The binder covered a mixed surface on an SCP domain-containing protein from Brassicaceae: a helical stretch bearing nonpolar side chains and an arginine, a neighbouring pair of phenylalanines, and loops with several aspartates. All binding outcomes here were computed from structures that were themselves predicted, and nothing was measured.

Target sequence: MVVTALVLAFAAPLNAQDGPQDYLSALNRVRSQVYVGPLVWHEMLAGYARSYARLRGDCHLILANAPYGKTIAAFFSDDSAVQAVSLWAMVRPQYNYQTNTCAAGTNCLQYTQVVWRKSVSVGCAKVRCDNGGTFFACYYDPKGNIPGERPY

Starting minibinder, 87 residues: DLRFFQGAEEILELFKAIFSNPNSTLEDLQTVYYFVELTLKGLKRIKKKSKDPEVISRASYYIKKFEKLRKYGDKKIAEKREKDARQ

Predicted structure:
């Protein structure tokens, strides 16, 4: 009785961890919707993401100055890679492909980075914030969101 | 630290914009609704656990704002379901 309950509890937390494939699967699903090729994992980019995420225990959405593309997210709760990617992609209805613009007052740059055709590598990390929330960062190479260029 | 709430107004405006966008699919609306509920859960936890009166006050303020947004989302989802059924 007690043993059965403990096994289920431990199994659930072990399956909640975000590994490279959790990020890749979510990101590449979004990219496939607009027919761009999949990203591959790059451990150096993940290292940069880990280093940056450790600085963001405050859960502040501050973009680091780096030669790579970046997406960031912060939640007030413990969340997964899938939810971070969903947040970056949720602005899609606000993005107008024909004009390559975003609806007034909206920022589409995290979505356009996710679907940036010329980006080929990604590395991501998350950190638990002081407030109990979660901060995510992904780095992309080559950097997307080049002014005047369409994402795909 | 009150910087925890930085960006909360921008998130409110984004979610409202997606709820009101005629091009949003039912899936888009349901995704935003999920994040509204997730945000509320987190804000309520922060309010319950914090000992800082300023954090408690700020969390209470945003709980009220996001609860209002959830009601708006309920309305927009219901409207979208009805519209989709007529197609």
């Amino acid at each position: 009785m007690v043993v059965t309950a403990l096994v289920l509890a431990f199994a659930a937390p072990l399956n909640a961890q975000d590994g490279p494939q959790d990020y890749l699967s979510a990101l590449n699903r979004v990219r496939s919707q607009v027919y761009v090729g999949p990203l591959v994992w790059h451990e150096m980019l993940a290292g940069y993401a880990r280093s940056y995420a450790r600085l963001r225990g405050d859960c502040h959405l501050i973009l680091a100055n780096a030669p790579y593309g970046k997406t960031i997210a912060a939640f007030f709760s413990d969340d997964s890679a899938v939810q971070a990617v969903s947040l970056w992609a949720m602005v899609r209805p606000q993005y107008n492909y024909q004009t390559n613009t975003c609806a007034a007052g909206t920022n589409c740059l995290q979505y356009t980075q996710v679907v940036w055709r010329k980006s080929v590598s990604v590395g991501c990390a998350k950190v638990r914030c002081d407030n109990g929330g979660t901060f995510f960062a992904c780095y992309y190479d080559p950097k997307g969101n080049i002014p005047g260029e369409r994402p795909y | 630290d009150l910087r925890f709430f930085q960006g909360a107004e921008e998130i409110l405006e984004l979610f409202k914009a997606i709820f009101s966008n005629p091009n949003s699919t039912l899936e888009d609306l349901q995704t935003v609704y999920y994040f509204v509920e997730l945000t509320l859960k987190g804000l309520k936890r922060i309010k319950k656990k914090s000992k800082d009166p300023e954090v408690i006050s700020r969390a209470s303020y945003y709980i009220k704002k996001f609860e209002k947004l959830r009601k708006y989302g309920d309305k927009k989802i219901a409207e979208k379901r009805e519209k989709d059924a007529r197609q």

At the outset, binder helix 1 reached from target His60 to Met90 and Val91. Helix 2 lay across target Phe75, Phe76 and the helical stretch, and the connecting loop met target Pro93 and Gln94.

## Design 1

Together, p.Phe4Asn and p.Tyr34Leu were predicted to be neutral, so the starting sequence remained the running best. In helix 1, Asn4 preserved the contact with target Asn131. In helix 2, Leu34 gave up the tyrosine's packing and hydrogen bond with target Gln83, which suggested that these were dispensable or offset.

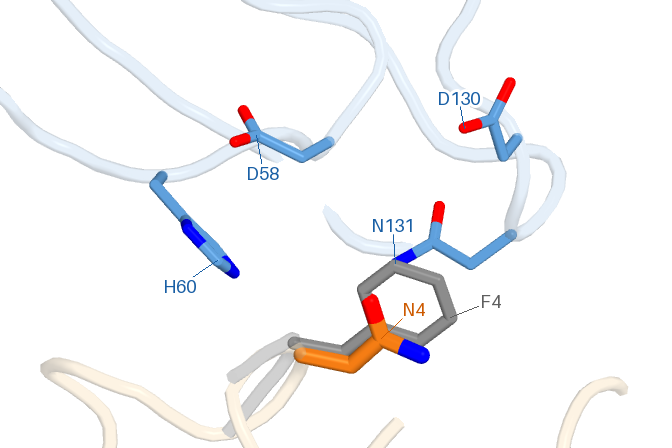
The p.Phe4Asn site near target His60 and Asn131, with the old side chain gray, the new one orange and target residues blue. Only one of the repeated predictions is pictured each time, with dashes for its possible hydrogen bonds; the text counts only contacts that most of the models share.

## Design 2

With p.Phe4Ala and p.Leu38Lys, predicted affinity increased, and both were kept. Leu38 in helix 2 had rested against target Phe75 and Asp79, whereas lysine formed a salt bridge with Asp79 and a hydrogen bond to the Asp78 backbone. Ala4 only grazed the target, and binder Asp28 lost its salt bridge to target Arg92. A cation plausibly suited the acidic loop, although neither mutation was tested alone.

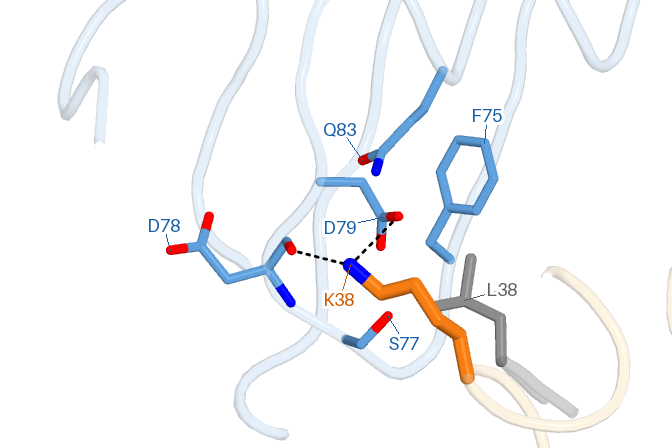
The p.Leu38Lys site beside target Phe75, Asp78 and Asp79.

## Design 3

The mutation p.Asp28Glu brought a predicted gain and was carried forward. Near the start of helix 2, aspartate had merely brushed target Pro93, while the longer glutamate lay against it and restored the bridge to Arg92. The binder's Asn23 backbone also gained a hydrogen bond to target Arg92, and binder Thr31 met target Met90.

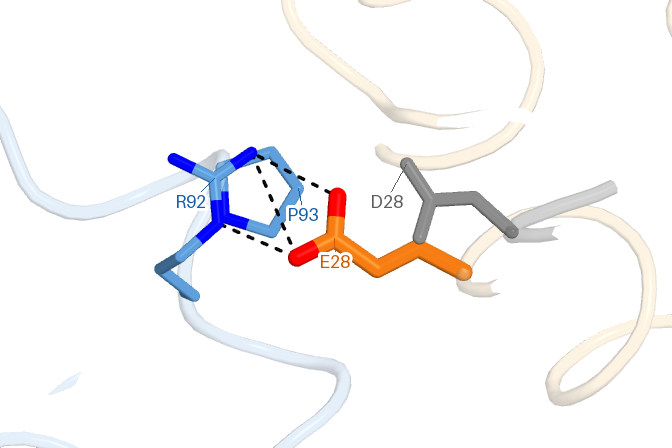
The p.Asp28Glu site with target Arg92 and Pro93.

## Design 4

Combining p.Phe5Ile with the reversion p.Glu28Asp made predicted binding weaker, and the pair was dropped. Ile5 in helix 1 contacted target Phe76 more firmly than phenylalanine had. Asp28 held the bridge to target Arg92 but left Pro93, and the recent contacts of binder Asn23 and Thr31 vanished. The bridge alone seemed insufficient.

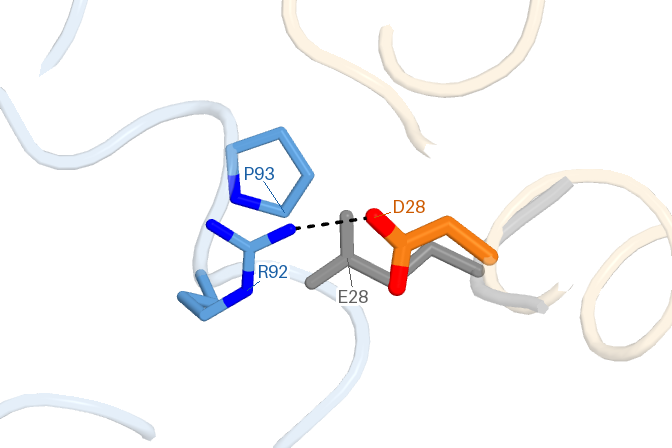
The p.Glu28Asp site with target Arg92 and Pro93.

## Design 5

The helix 2 mutations p.Glu27Tyr and p.Leu43Tyr left predicted affinity about the same and were not adopted. Position 27 went from no stable contact to a marginal one, and Tyr43 lay against target Phe76 as leucine had. The aromatic rings apparently added little.

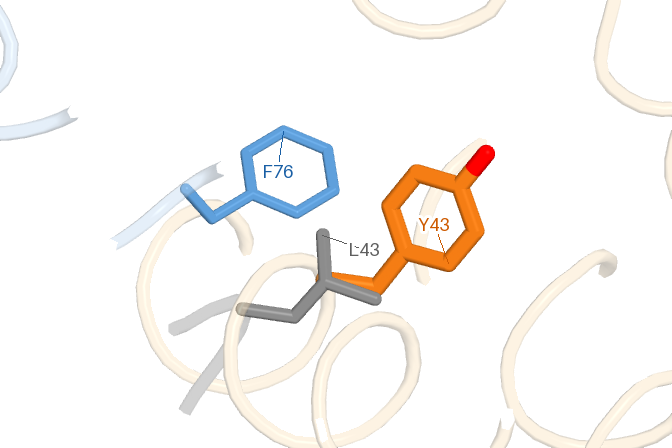
The p.Leu43Tyr site next to target Phe76.

## Design 6

In the connecting loop, p.Ser24Ala was predicted to be neutral, and the running best stood. Both side chains contacted target Pro93, so the hydroxyl appeared unnecessary.

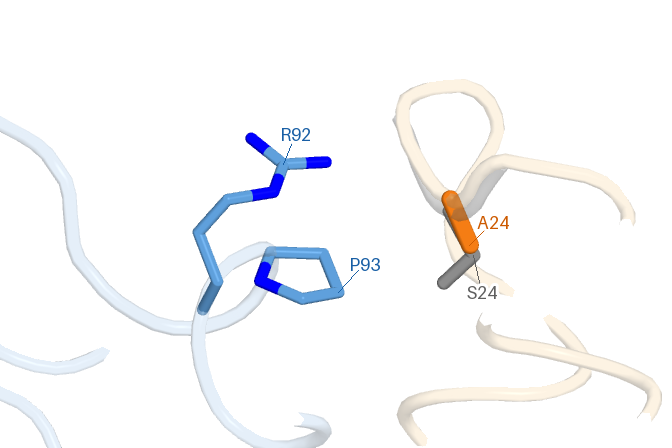
The p.Ser24Ala site near target Arg92 and Pro93.

## Design 7

The charge reversal p.Glu28Arg made little difference to predicted binding, and glutamate stayed. Arginine lost the salt bridge to target Arg92 and only skimmed Met90 and Pro93, while binder Phe5, Arg45 and Ile46 gained contacts elsewhere. These may have compensated, or length may have mattered more than charge at position 28.

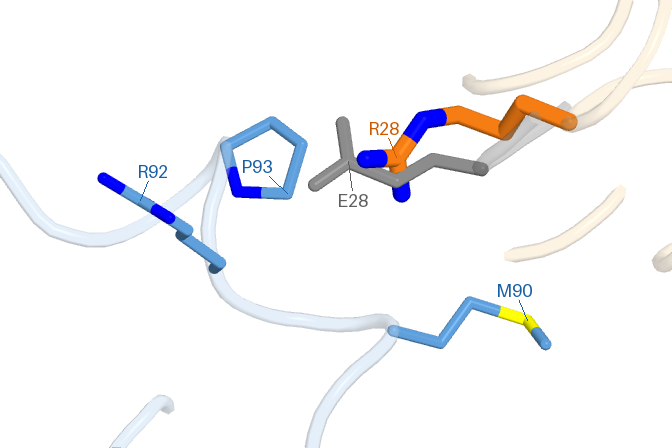
The p.Glu28Arg site with target Met90, Arg92 and Pro93.

## Design 8

After p.Thr31His in helix 2, the modelled interface deteriorated, so threonine was retained. It had sat against target Met90, which histidine scarcely reached. Hydrogen bonds from binder Asn23 and Tyr34 also disappeared, suggesting that the larger ring fitted poorly.

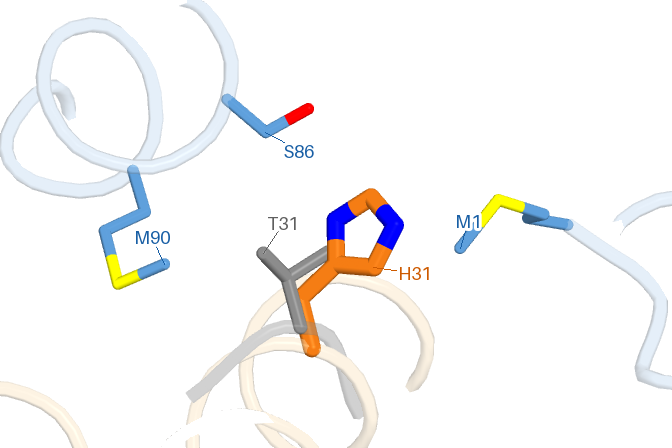
The p.Thr31His site beside target Ser86 and Met90.

## Design 9

Pairing p.Val32Met with p.Arg45Pro gave a predicted loss, and neither was kept. Met32 maintained valine's contact with target Met90, but Pro45 lacked arginine's hydrogen bond to the target Phe76 backbone. Proline may also have strained helix 2, though its effect was not isolated.

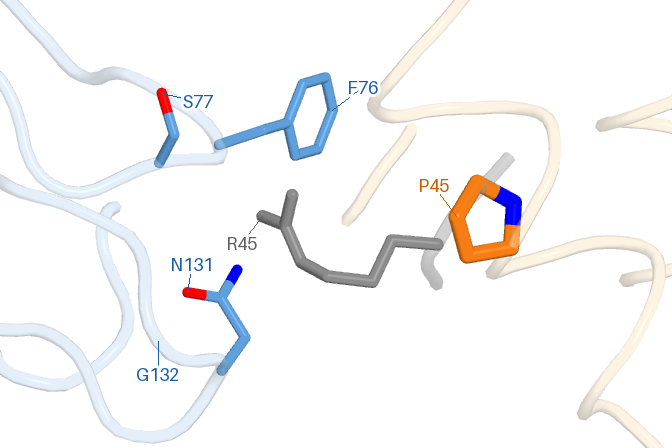
The p.Arg45Pro site near target Phe76, Asn131 and Gly132.

## Design 10

The mutations p.Gln6Asn and p.Phe35Arg were predicted to be beneficial and entered the running best. Position 6 had no stable target contact before or after. In helix 2, Phe35 had touched target Phe75, Gln83, Ser86, Leu87 and Met90. Arginine kept Phe75 and Met90 and added a salt bridge to Asp79. Its hydrocarbon stem and charged tip plausibly matched this border between nonpolar and acidic surface, but the gain belonged to the pair.

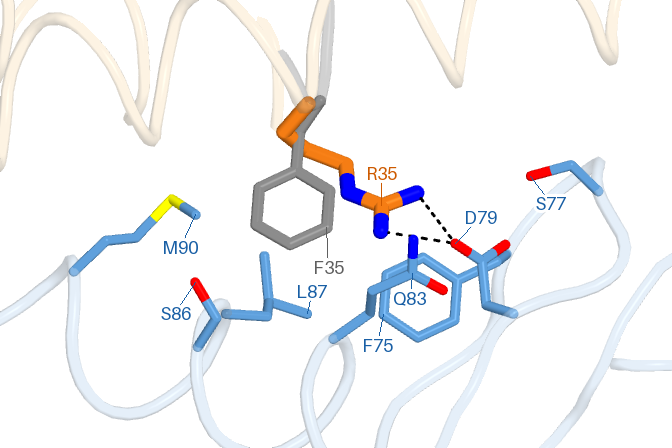
The p.Phe35Arg site among target Phe75, Asp79 and Met90.

## Design 11

With p.Leu43Ile, predicted affinity was essentially unchanged, and leucine remained. Either isomer contacted target Phe76, as tyrosine had, pointing to a position tolerant of shape.

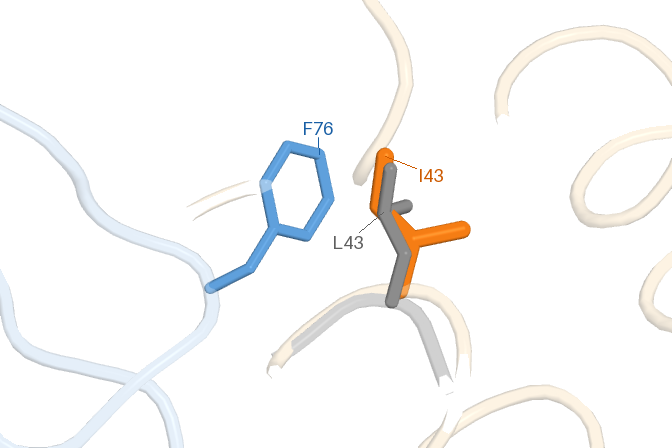
The p.Leu43Ile site next to target Phe76.

## Design 12

Introducing p.Lys38Arg and p.Ile46Lys caused a large predicted loss, and both were discarded. Arg38 reproduced lysine's bonds to target Asp78 and Asp79. Further along helix 2, Lys46 made only slight contact with target Phe76, where isoleucine had packed, and binder Asp1 lost a hydrogen bond to target His60. Replacing a nonpolar contact with a charge was a likely cause, though unproven.

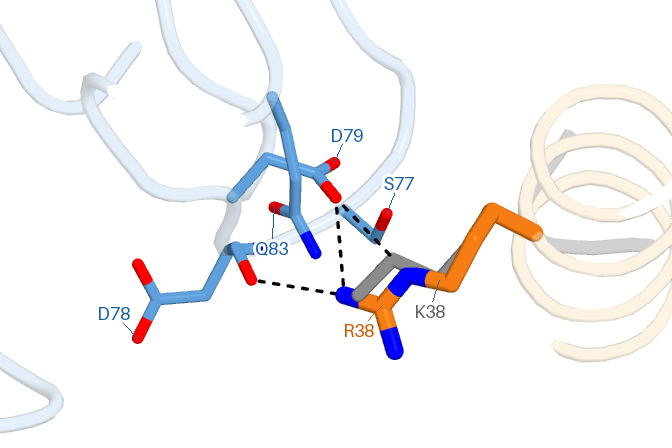
The p.Lys38Arg site beside target Asp78 and Asp79.

## Design 13

On introducing p.Ile18Val in helix 1, predicted affinity decreased, leaving the running best in place. Isoleucine had rested on target Met90 and Gln94, and valine, one carbon smaller, seemed too short to do so. Binder Asn21 also lost its hydrogen bond to target Gln94.

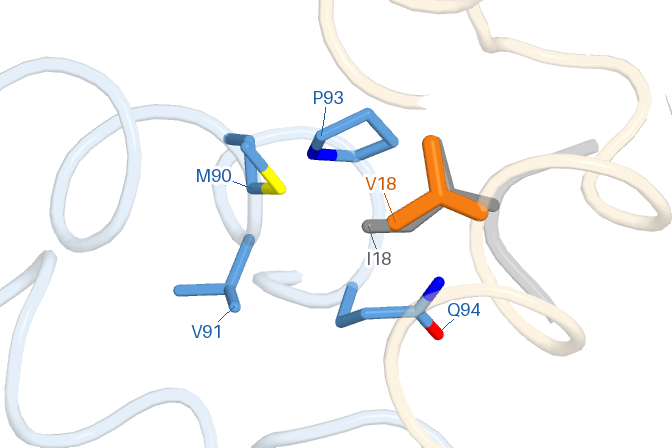
The p.Ile18Val site with target Met90 and Gln94.

## Design 14

The combination of p.Phe15Tyr and p.Ile46Val was predicted to be deleterious and was set aside. In helix 1, Tyr15 kept target Leu87 but lost Met90, while Val46 contacted target Asn131 instead of Phe76. Either the added hydroxyl or the shortened side chain could have been responsible.

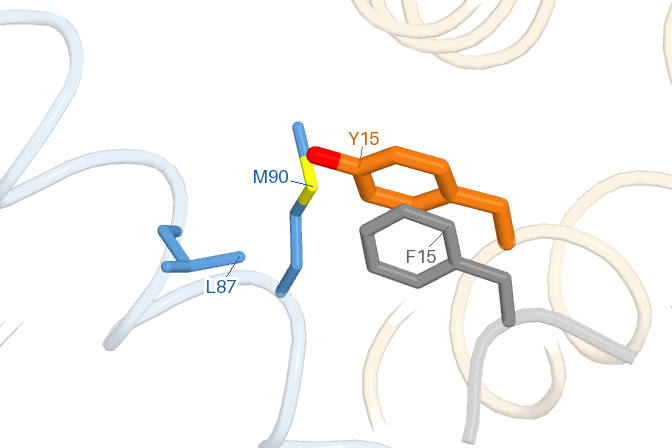
The p.Phe15Tyr site near target Leu87 and Met90.

## Design 15

With p.Ile18Met, predicted binding was weaker, and isoleucine stayed. Methionine retained target Met90 but exchanged Gln94 for Pro93, and binder Asn21 lost its hydrogen bonds to both Pro93 and Gln94. Taken with the valine result, this suggested a need for isoleucine's particular size and shape.

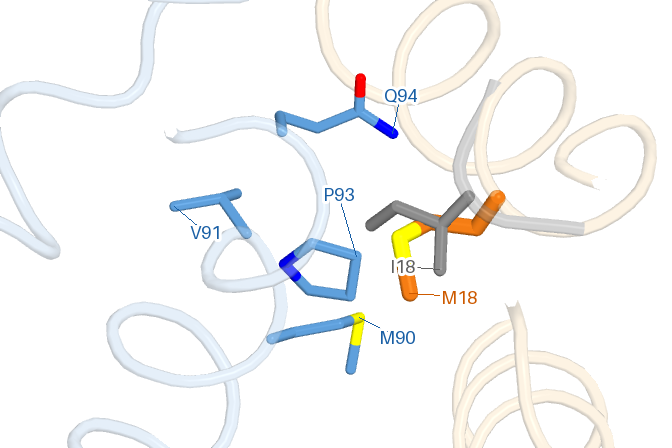
The p.Ile18Met site with target Met90, Pro93 and Gln94.

## Design 16

Following p.Gly7Ala in helix 1, the modelled interface improved, and the mutation was kept. Glycine had made no lasting contact, whereas the new methyl group met target Leu61. Binder Asn6 gained packing and a hydrogen bond to that leucine's backbone, and binder Arg3 paired with target Asp58, although Asp1 released target His60. Alanine may also have steadied the helix.

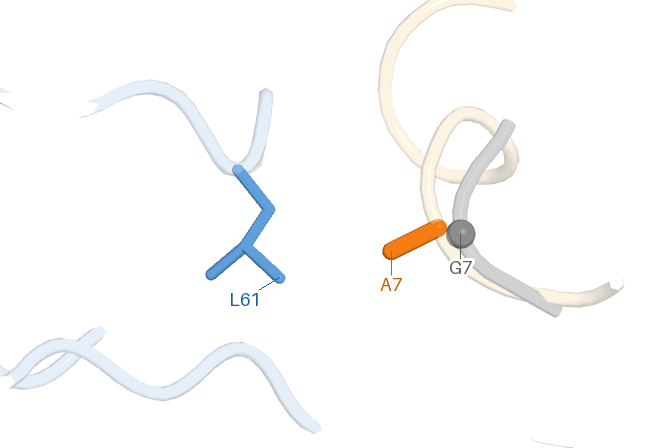
The p.Gly7Ala site beside target Leu61.

## What the predictions favored

Design 16 was the overall best, with a confidently modelled interface and far stronger predicted binding than the start. It carried p.Phe4Ala, p.Gln6Asn, p.Gly7Ala, p.Asp28Glu, p.Phe35Arg and p.Leu38Lys.

Final sequence: DLRAFNAAEEILELFKAIFSNPNSTLEELQTVYYRVEKTLKGLKRIKKKSKDPEVISRASYYIKKFEKLRKYGDKKIAEKREKDARQ

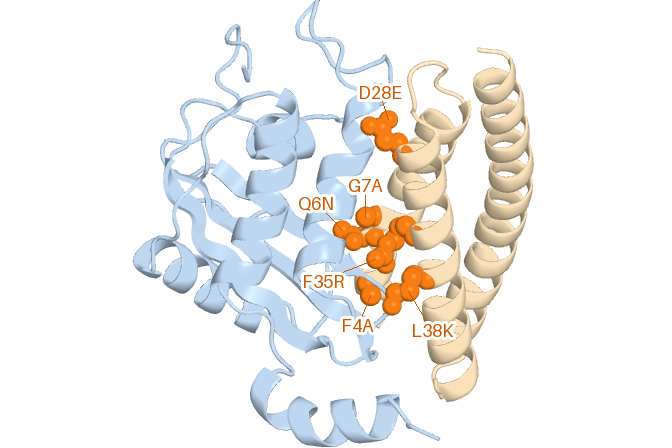
The final complex, with the target pale blue, the binder pale orange and side chains that differ from the start as orange spheres.

The predictions favored close packing around target Met90, supplied by binder Phe15, Ile18, Thr31 and Val32, with Asn21 hydrogen bonding nearby. Target Phe76 appeared to suit isoleucine at binder position 46 and accepted leucine, isoleucine or tyrosine at 43. Facing target Leu61, alanine was preferred to glycine at binder position 7.

Near target Asp79, the favored designs placed cations at binder positions 35 and 38, although each arrived with another mutation and only Arg35 held a salt bridge in the final model. At position 28, glutamate was preferred to aspartate, but negative charge was not essential.

The predictions argued against valine or methionine at 18 and histidine at 31. Less certainly, because they were tested in pairs, they also disfavored tyrosine at 15, proline at 45, and lysine or valine at 46.